Q: How does a nanobody grip a mostly helical surface where greasy methionines and a tryptophan lie among charged lysine and glutamate side chains?

A: It must cover nonpolar surface without stranding charges away from water or a partner. The target here is a DUF1330 domain-containing protein from Bacteroidota. All structures and binding outcomes below are computed, not measured.

Q: These are the sequences, each numbered sequentially rather than by an antibody scheme.

Target: MAITLMVSIKVEDFAKWKAAFDAAASMREKMGIKILGIFQEVVDERSVSLISEYPSLEVAKAILASPEWEAAQQKAGVIGGFQVTYFNKVQ

Starting nanobody: QVQLAESGGGLVQPGGSLRLSCSASGGKTRIFYRGWYRQAPGKQRELVASILIFGDGKTNYADSVKGRFTISRDNVEKRVYLEMNNLKPEDTAVYYCNAVAVFEEYWGQGTQVTVSS

Co-folded model of the target and the binder:
């Protein structure tokens, strides 16, 4: 059962982060991840929020807990500020 | 780290069949996707068939192989298979198996399939 996530992060440089993020699109598809929206804070372009759909709650938690996910975030220049919220889609 | 090994390639006449196998070894890495790709001389590597290792295991096939090739998997042995039927000369290529983990991609060394009279 697919699960919706909102992930909020702070990045070192948006353009560098976005380039790394875009480069991973094929791998996200193969992992069953759909990006529903990417948002920047109105003033601080380094504050980024993503709304995504993952294959299931179990899969989402496994991915986000993995060292590989953490390494990818660091390589893309994620420097903190992250929050993760899991949602059921109601409509 | 995941290590992939293909087997089952060879020489076959047009209309013949082959079954490729790909084993995966090397630890406890969670795999989300397994695929077969091929590369003919002078061409770019192209997707042949893939299968998701989650949900209902959705498969995908290149248009050129639909109805002739079937991907399947053995979850216990961590193997994927490519059943290739009604082979044509244009199927001649090196076939590579592929696996995708969390932001990591793995490839086998390839196995030659040659379809010729």
């Amino acid at each position: 059962m697919a699960i919706t996530l909102m992930v909020s992060i702070k990045v070192e440089d948006f353009a560098k982060w976005k380039a790394a993020f875009d480069a991973a699109a094929s791998m996200r598809e193969k992992m069953g991840i759909k990006i529903l929206g990417i948002f920047q804070e109105v003033v601080d372009e380094r504050s980024v929020s993503l709304i995504s759909e993952y294959p299931s709650l179990e899969v989402a938690k496994a991915i986000l807990a993995s060292p590989e996910w953490e390494a990818a975030q660091q390589k893309a220049g994620v420097i903190g500020g992250f929050q993760v919220t899991y949602f059921n889609k109601v409509q | 780290q995941v290590q992939l090994a293909e087997s089952g390639g060879g020489l076959v006449q047009p209309g013949g069949s082959l079954r490729l196998s790909c084993s995966a070894s090397g630890g406890k890495t969670r795999i989300f996707y397994r695929g077969w790709y091929r590369q003919a001389p002078g061409k770019q590597r192209e997707l042949v068939a893939s299968i998701l290792i989650f949900g209902d295991g959705k498969t995908n096939y290149a248009d050129s192989v639909k109805g002739r090739f079937t991907i399947s998997r053995d979850n216990v042995e961590k193997r994927v298979y490519l059943e290739m039927n009604n082979l044509k000369p244009e199927d001649t290529a090196v076939y590579y198996c592929n696996a995708v983990a969390v932001f990591e991609e793995y490839w086998g060394q390839g196995t030659q399939v040659t379809v010729s009279s």

Where do they meet?

A: The binder's F32 in CDR1, F54 in CDR2, and V102 and F103 in CDR3 surround target M31. Binder Y33, Y37, V100 and E105 gather around target K30. This design is the first template, the best so far, on which each variant is built and against which it is judged.

Q: What does V102L do in CDR3?

A: It is predicted to bind far worse. V102 rests against target M31, I63, E68 and W69, while the leucine variant has no reliable pose. Leucine reaches farther and may not fit in these surroundings, but that is an inference.

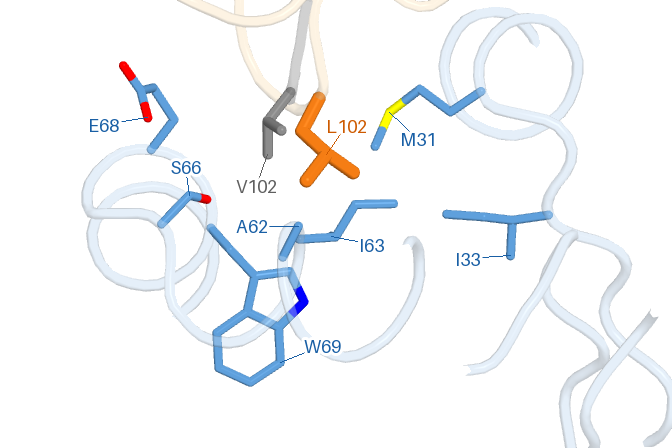
V102L, laid onto the earlier pose near target M31, I63, E68 and W69, with the old side chain gray, the new one orange and target residues blue. In every panel, a dashed line is a polar contact in that particular model; the text counts only contacts that most of the models share.

Q: And Y33D/F103M?

A: Predicted binding is much worse, with no dependable placement. The pair removes the ring lying against target K30 and the ring touching target A24, M31, W69 and A72. Either loss could be responsible.

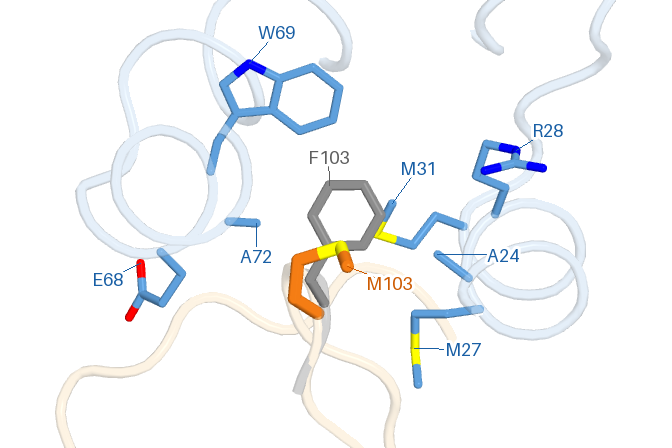
F103M beside target A24, M31, W69 and A72.

Q: What about F54G in CDR2?

A: This variant is predicted to bind better and becomes the template. F54 covered target M31, G32 and P55, whereas glycine only grazes V59. Binder L52 now settles onto target G32 and P55, so removing the ring may let the loop seat differently.

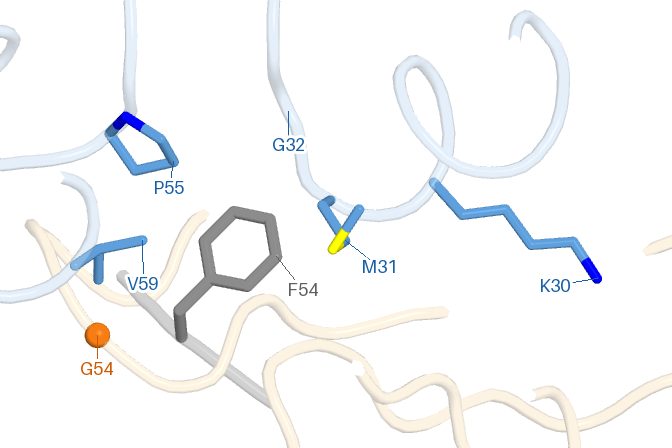
F54G near target M31, G32, P55 and V59.

Q: How does R30Y/Y33R fare in CDR1?

A: Far worse binding is predicted, and the pose is uncertain. In the template, binder R30 forms a salt bridge with target E58, which tyrosine cannot replace. Y33R also puts a positive charge where a ring met target K30. Both are plausible costs.

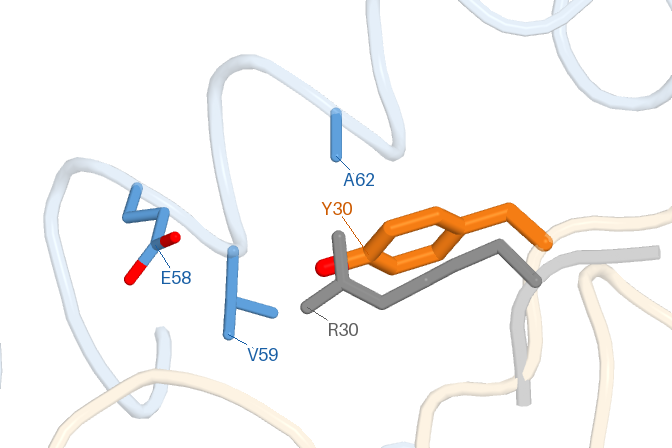
R30Y near target E58, V59 and A62.

Q: And G54V/F103Y/E104S?

A: Together they are predicted to bind much worse. V54 presses on target V59, and binder L52 loses target G32. Y103 keeps target A24 and A72 but leaves W69. S104 removes a negative charge near target E68 and just brushes M27. The replacements cannot be judged separately here.

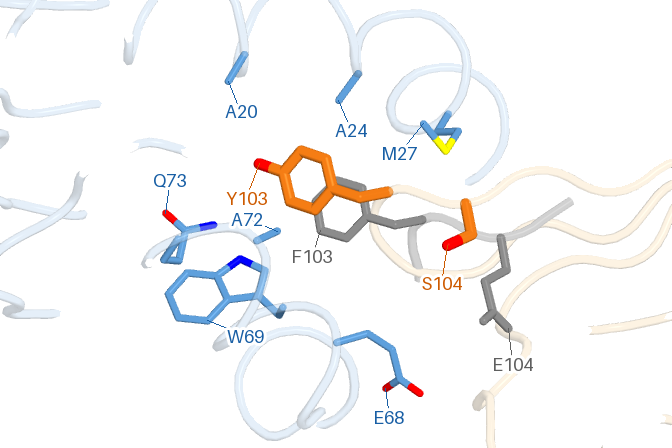
F103Y and E104S near target A24, M27, E68, W69 and A72.

Q: What happens with F103R?

A: It is expected to bind far worse, and no convincing pose emerges. The phenyl ring lay on target A24, W69 and A72, a nonpolar patch that probably offers little to compensate for burying a charge.

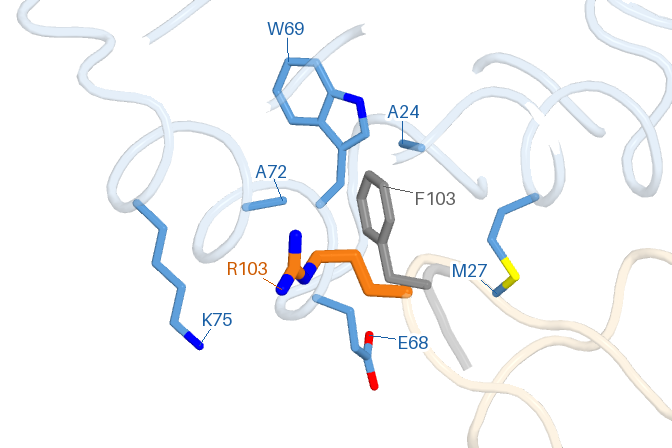
F103R beside target A24, W69 and A72.

Q: And F103Y alone?

A: Predicted binding is better, so this is the new template. Tyrosine keeps the contacts with target A24, W69 and A72, and binder E104 no longer sits close to target E68. Less repulsion may explain the gain. The earlier triple's setback therefore seems to involve its other replacements or their combination.

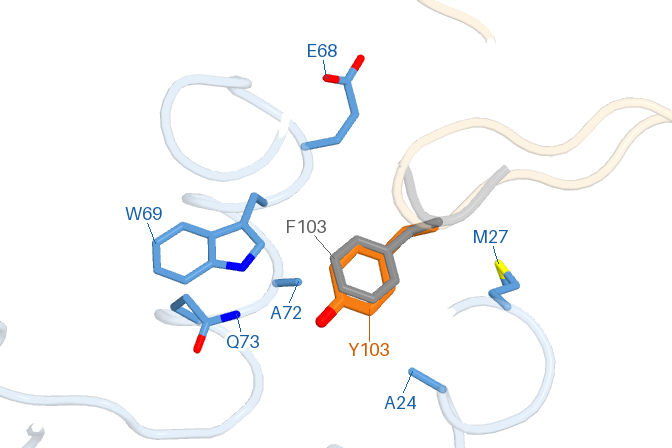
F103Y beside target A24, E68, W69 and A72.

Q: What about F32Y/V102L?

A: The pair is predicted to bind better, and both are carried forward. Y32 holds target M31, V59 and I63 while giving up A62. L102 keeps valine's contacts with target I63, E68 and W69 and adds M27 and M31. Binder Y103 shifts from target W69 toward M27 and E68. Since V102L alone fared badly in the starting design, its value apparently depends on the surrounding residues.

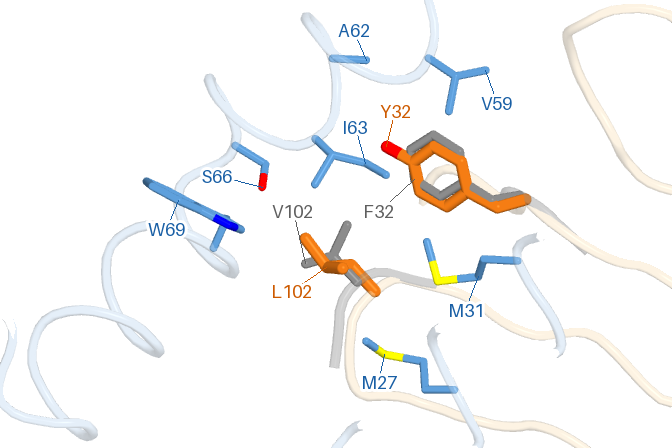
V102L and F32Y among target M27, M31, V59, I63 and W69.

Q: What does L102Y do?

A: The prediction is far worse binding, without a trustworthy pose. Leucine nestles among target M27, M31, I63, E68 and W69, and a rigid ring with a polar tip is probably too large for that space.

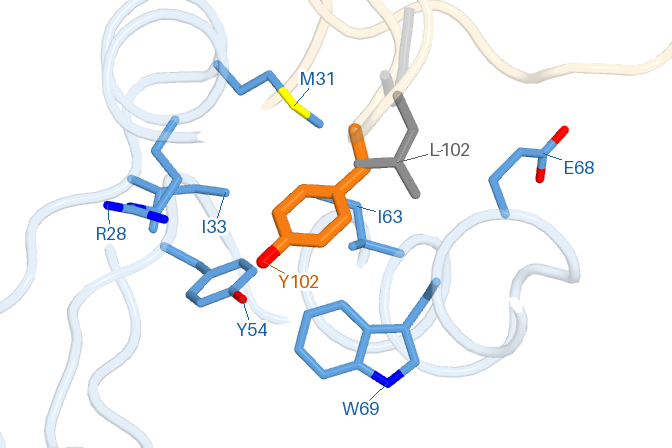
L102Y near target M31, I63, E68 and W69.

Q: And Y33R/G55S/L102M?

A: This variant is predicted to bind much worse. R33 still lies against target K30, bringing like charges together. S55 gains a hydrogen bond to the backbone of target M1, while M102 loses target M27. Binder Y37 also loses its hydrogen bond to K30, and binder L52 and V100 leave M31. Added contacts elsewhere, including binder R30 on target A62, apparently do not compensate, but no single replacement can be blamed.

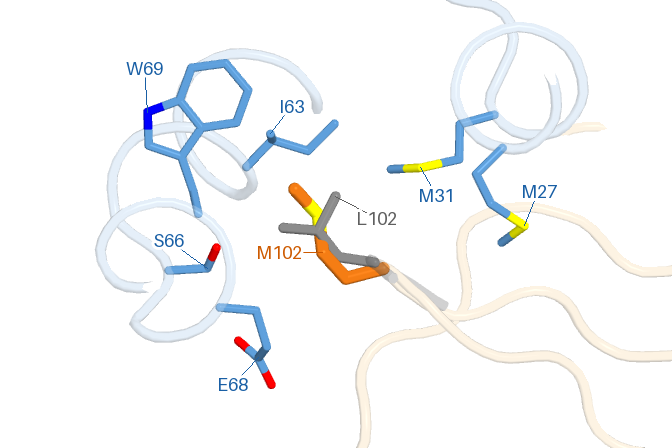
L102M among target M27, M31, I63, E68 and W69.

Q: How about K28T in CDR1?

A: Predicted binding is about the same, and the template stays. Neither side chain makes a lasting contact with the target.

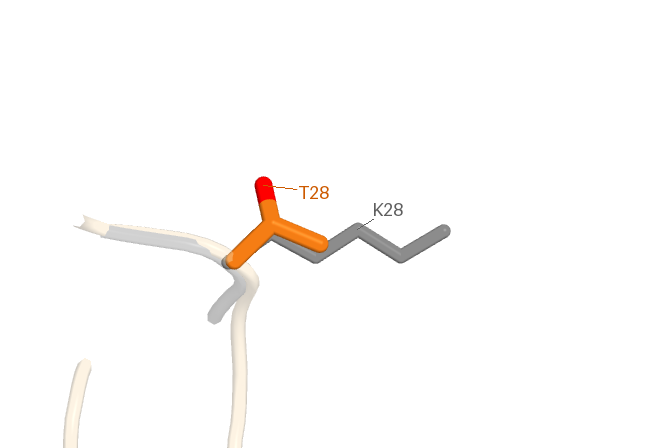
K28T, with no target residue close enough to be drawn.

Q: And the reversal Y32F?

A: It is predicted to bind far worse. Both rings touch target M31, V59 and I63, although binder L52 loses target G32. The hydroxyl evidently matters in this template, but the contacts at position 32 do not show why.

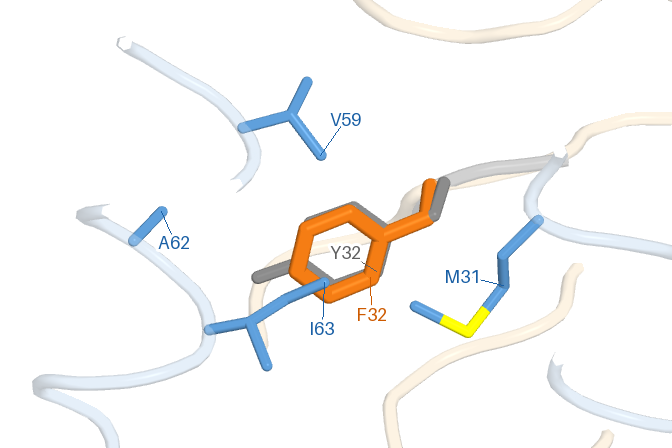
Y32F beside target M31, V59 and I63.

Q: What about Y33W?

A: Much worse binding is expected. Tryptophan keeps the contact with target K30 and adds a hydrogen bond to its backbone. Binder R30 gains target A62, but L52 again loses target G32. The larger ring may disturb the neighboring loop, and a new hydrogen bond does not guarantee a better interface.

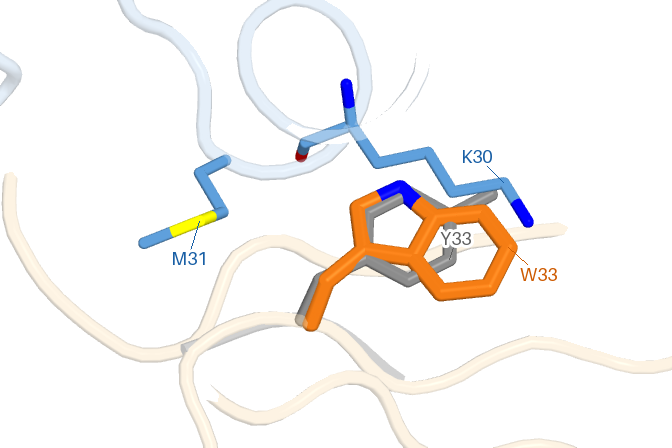
Y33W beside target K30 and M31.

Q: And L102F/E105D?

A: These are predicted to bind far worse, with no reliable placement. Phenylalanine may crowd leucine's space beside target M31, I63 and W69, as tyrosine seemed to. Aspartate keeps the charge but shortens the side chain that forms a salt bridge with target K30. Either could be the cause.

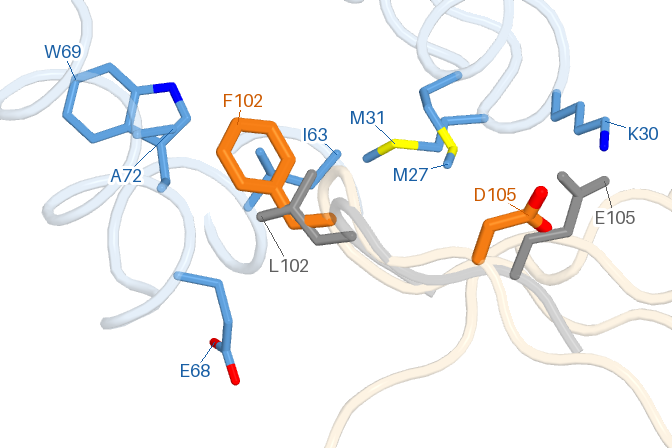
L102F and E105D near target K30, M31, I63 and W69.

Q: What does R34M/I53L/E104S do, with a replacement in each CDR?

A: It is predicted to bind better and becomes the template. I53 only skimmed target V59, R34 and E104 had no steady contact, and none of the new residues has one. The contacts do not explain the gain, and an effect on loop shape is only a guess.

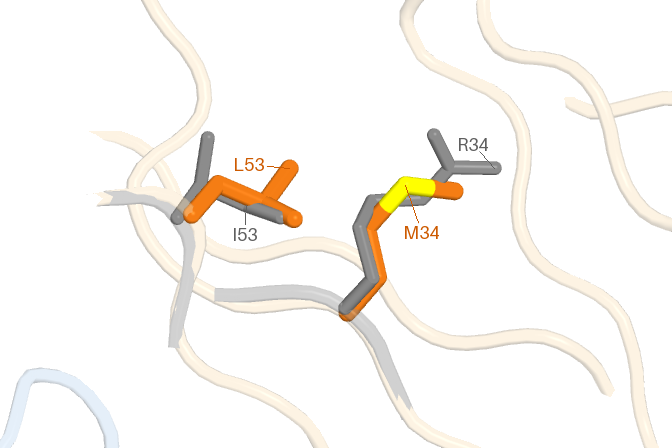
I53L and R34M, with no target residue close enough to be drawn.

Q: And G55D/L102V?

A: Predicted binding is worse. G55 lightly touched target P55, S56 and V59, whereas aspartate brings a negative charge near target E58. V102 loses target M27 and M31, and binder Y103 trades target M27 and E68 for A24, although binder V100 picks up M27. Repulsion and thinner packing could both contribute.

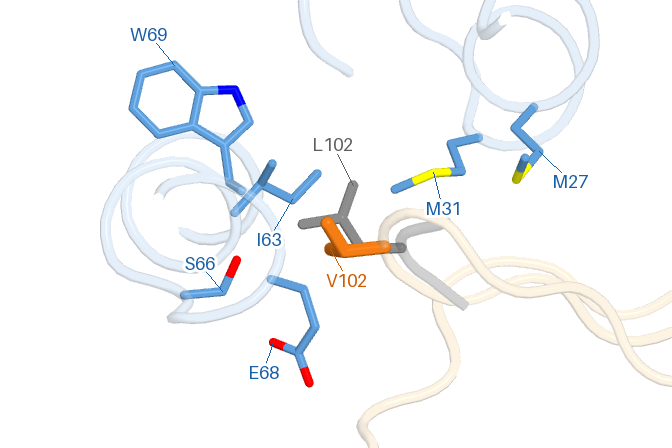
L102V among target M27, M31, I63, E68 and W69.

Q: Which design is best overall?

A: The one carrying F32Y/R34M/I53L/F54G/V102L/F103Y/E104S. It is predicted to bind far better than the start, with a confidently modelled interface.

Final nanobody: QVQLAESGGGLVQPGGSLRLSCSASGGKTRIYYMGWYRQAPGKQRELVASILLGGDGKTNYADSVKGRFTISRDNVEKRVYLEMNNLKPEDTAVYYCNAVALYSEYWGQGTQVTVSS

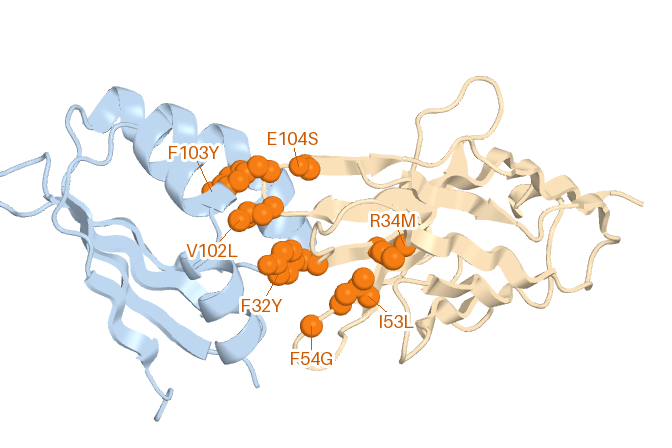
The whole final complex, with the target pale blue, the binder pale orange and side chains that differ from the start as orange spheres.

Q: What does this target want from a binder?

A: The predictions favor close nonpolar cover around target M31, supplied by binder Y32, L52, V100 and L102. Position 32 prefers tyrosine to phenylalanine in the later template. Leucine suits 102 once Y32, G54 and Y103 are present, and tyrosine at 103 covers target M27, E68 and A72. Glycine at 54 appears to leave room for L52 to reach target G32 and P55.

The charges need partners. Target K30 receives a salt bridge from binder E105, hydrogen bonds from Y37 and N98, and packing from Y33 and V100. Target E58 pairs with binder R30.

The predictions argue against a ring at 102, arginine at 103 and tryptophan at 33. Less certainly, because those replacements came in groups, they also disfavor a charge at 33, an acid at 55 and a shorter acid at 105.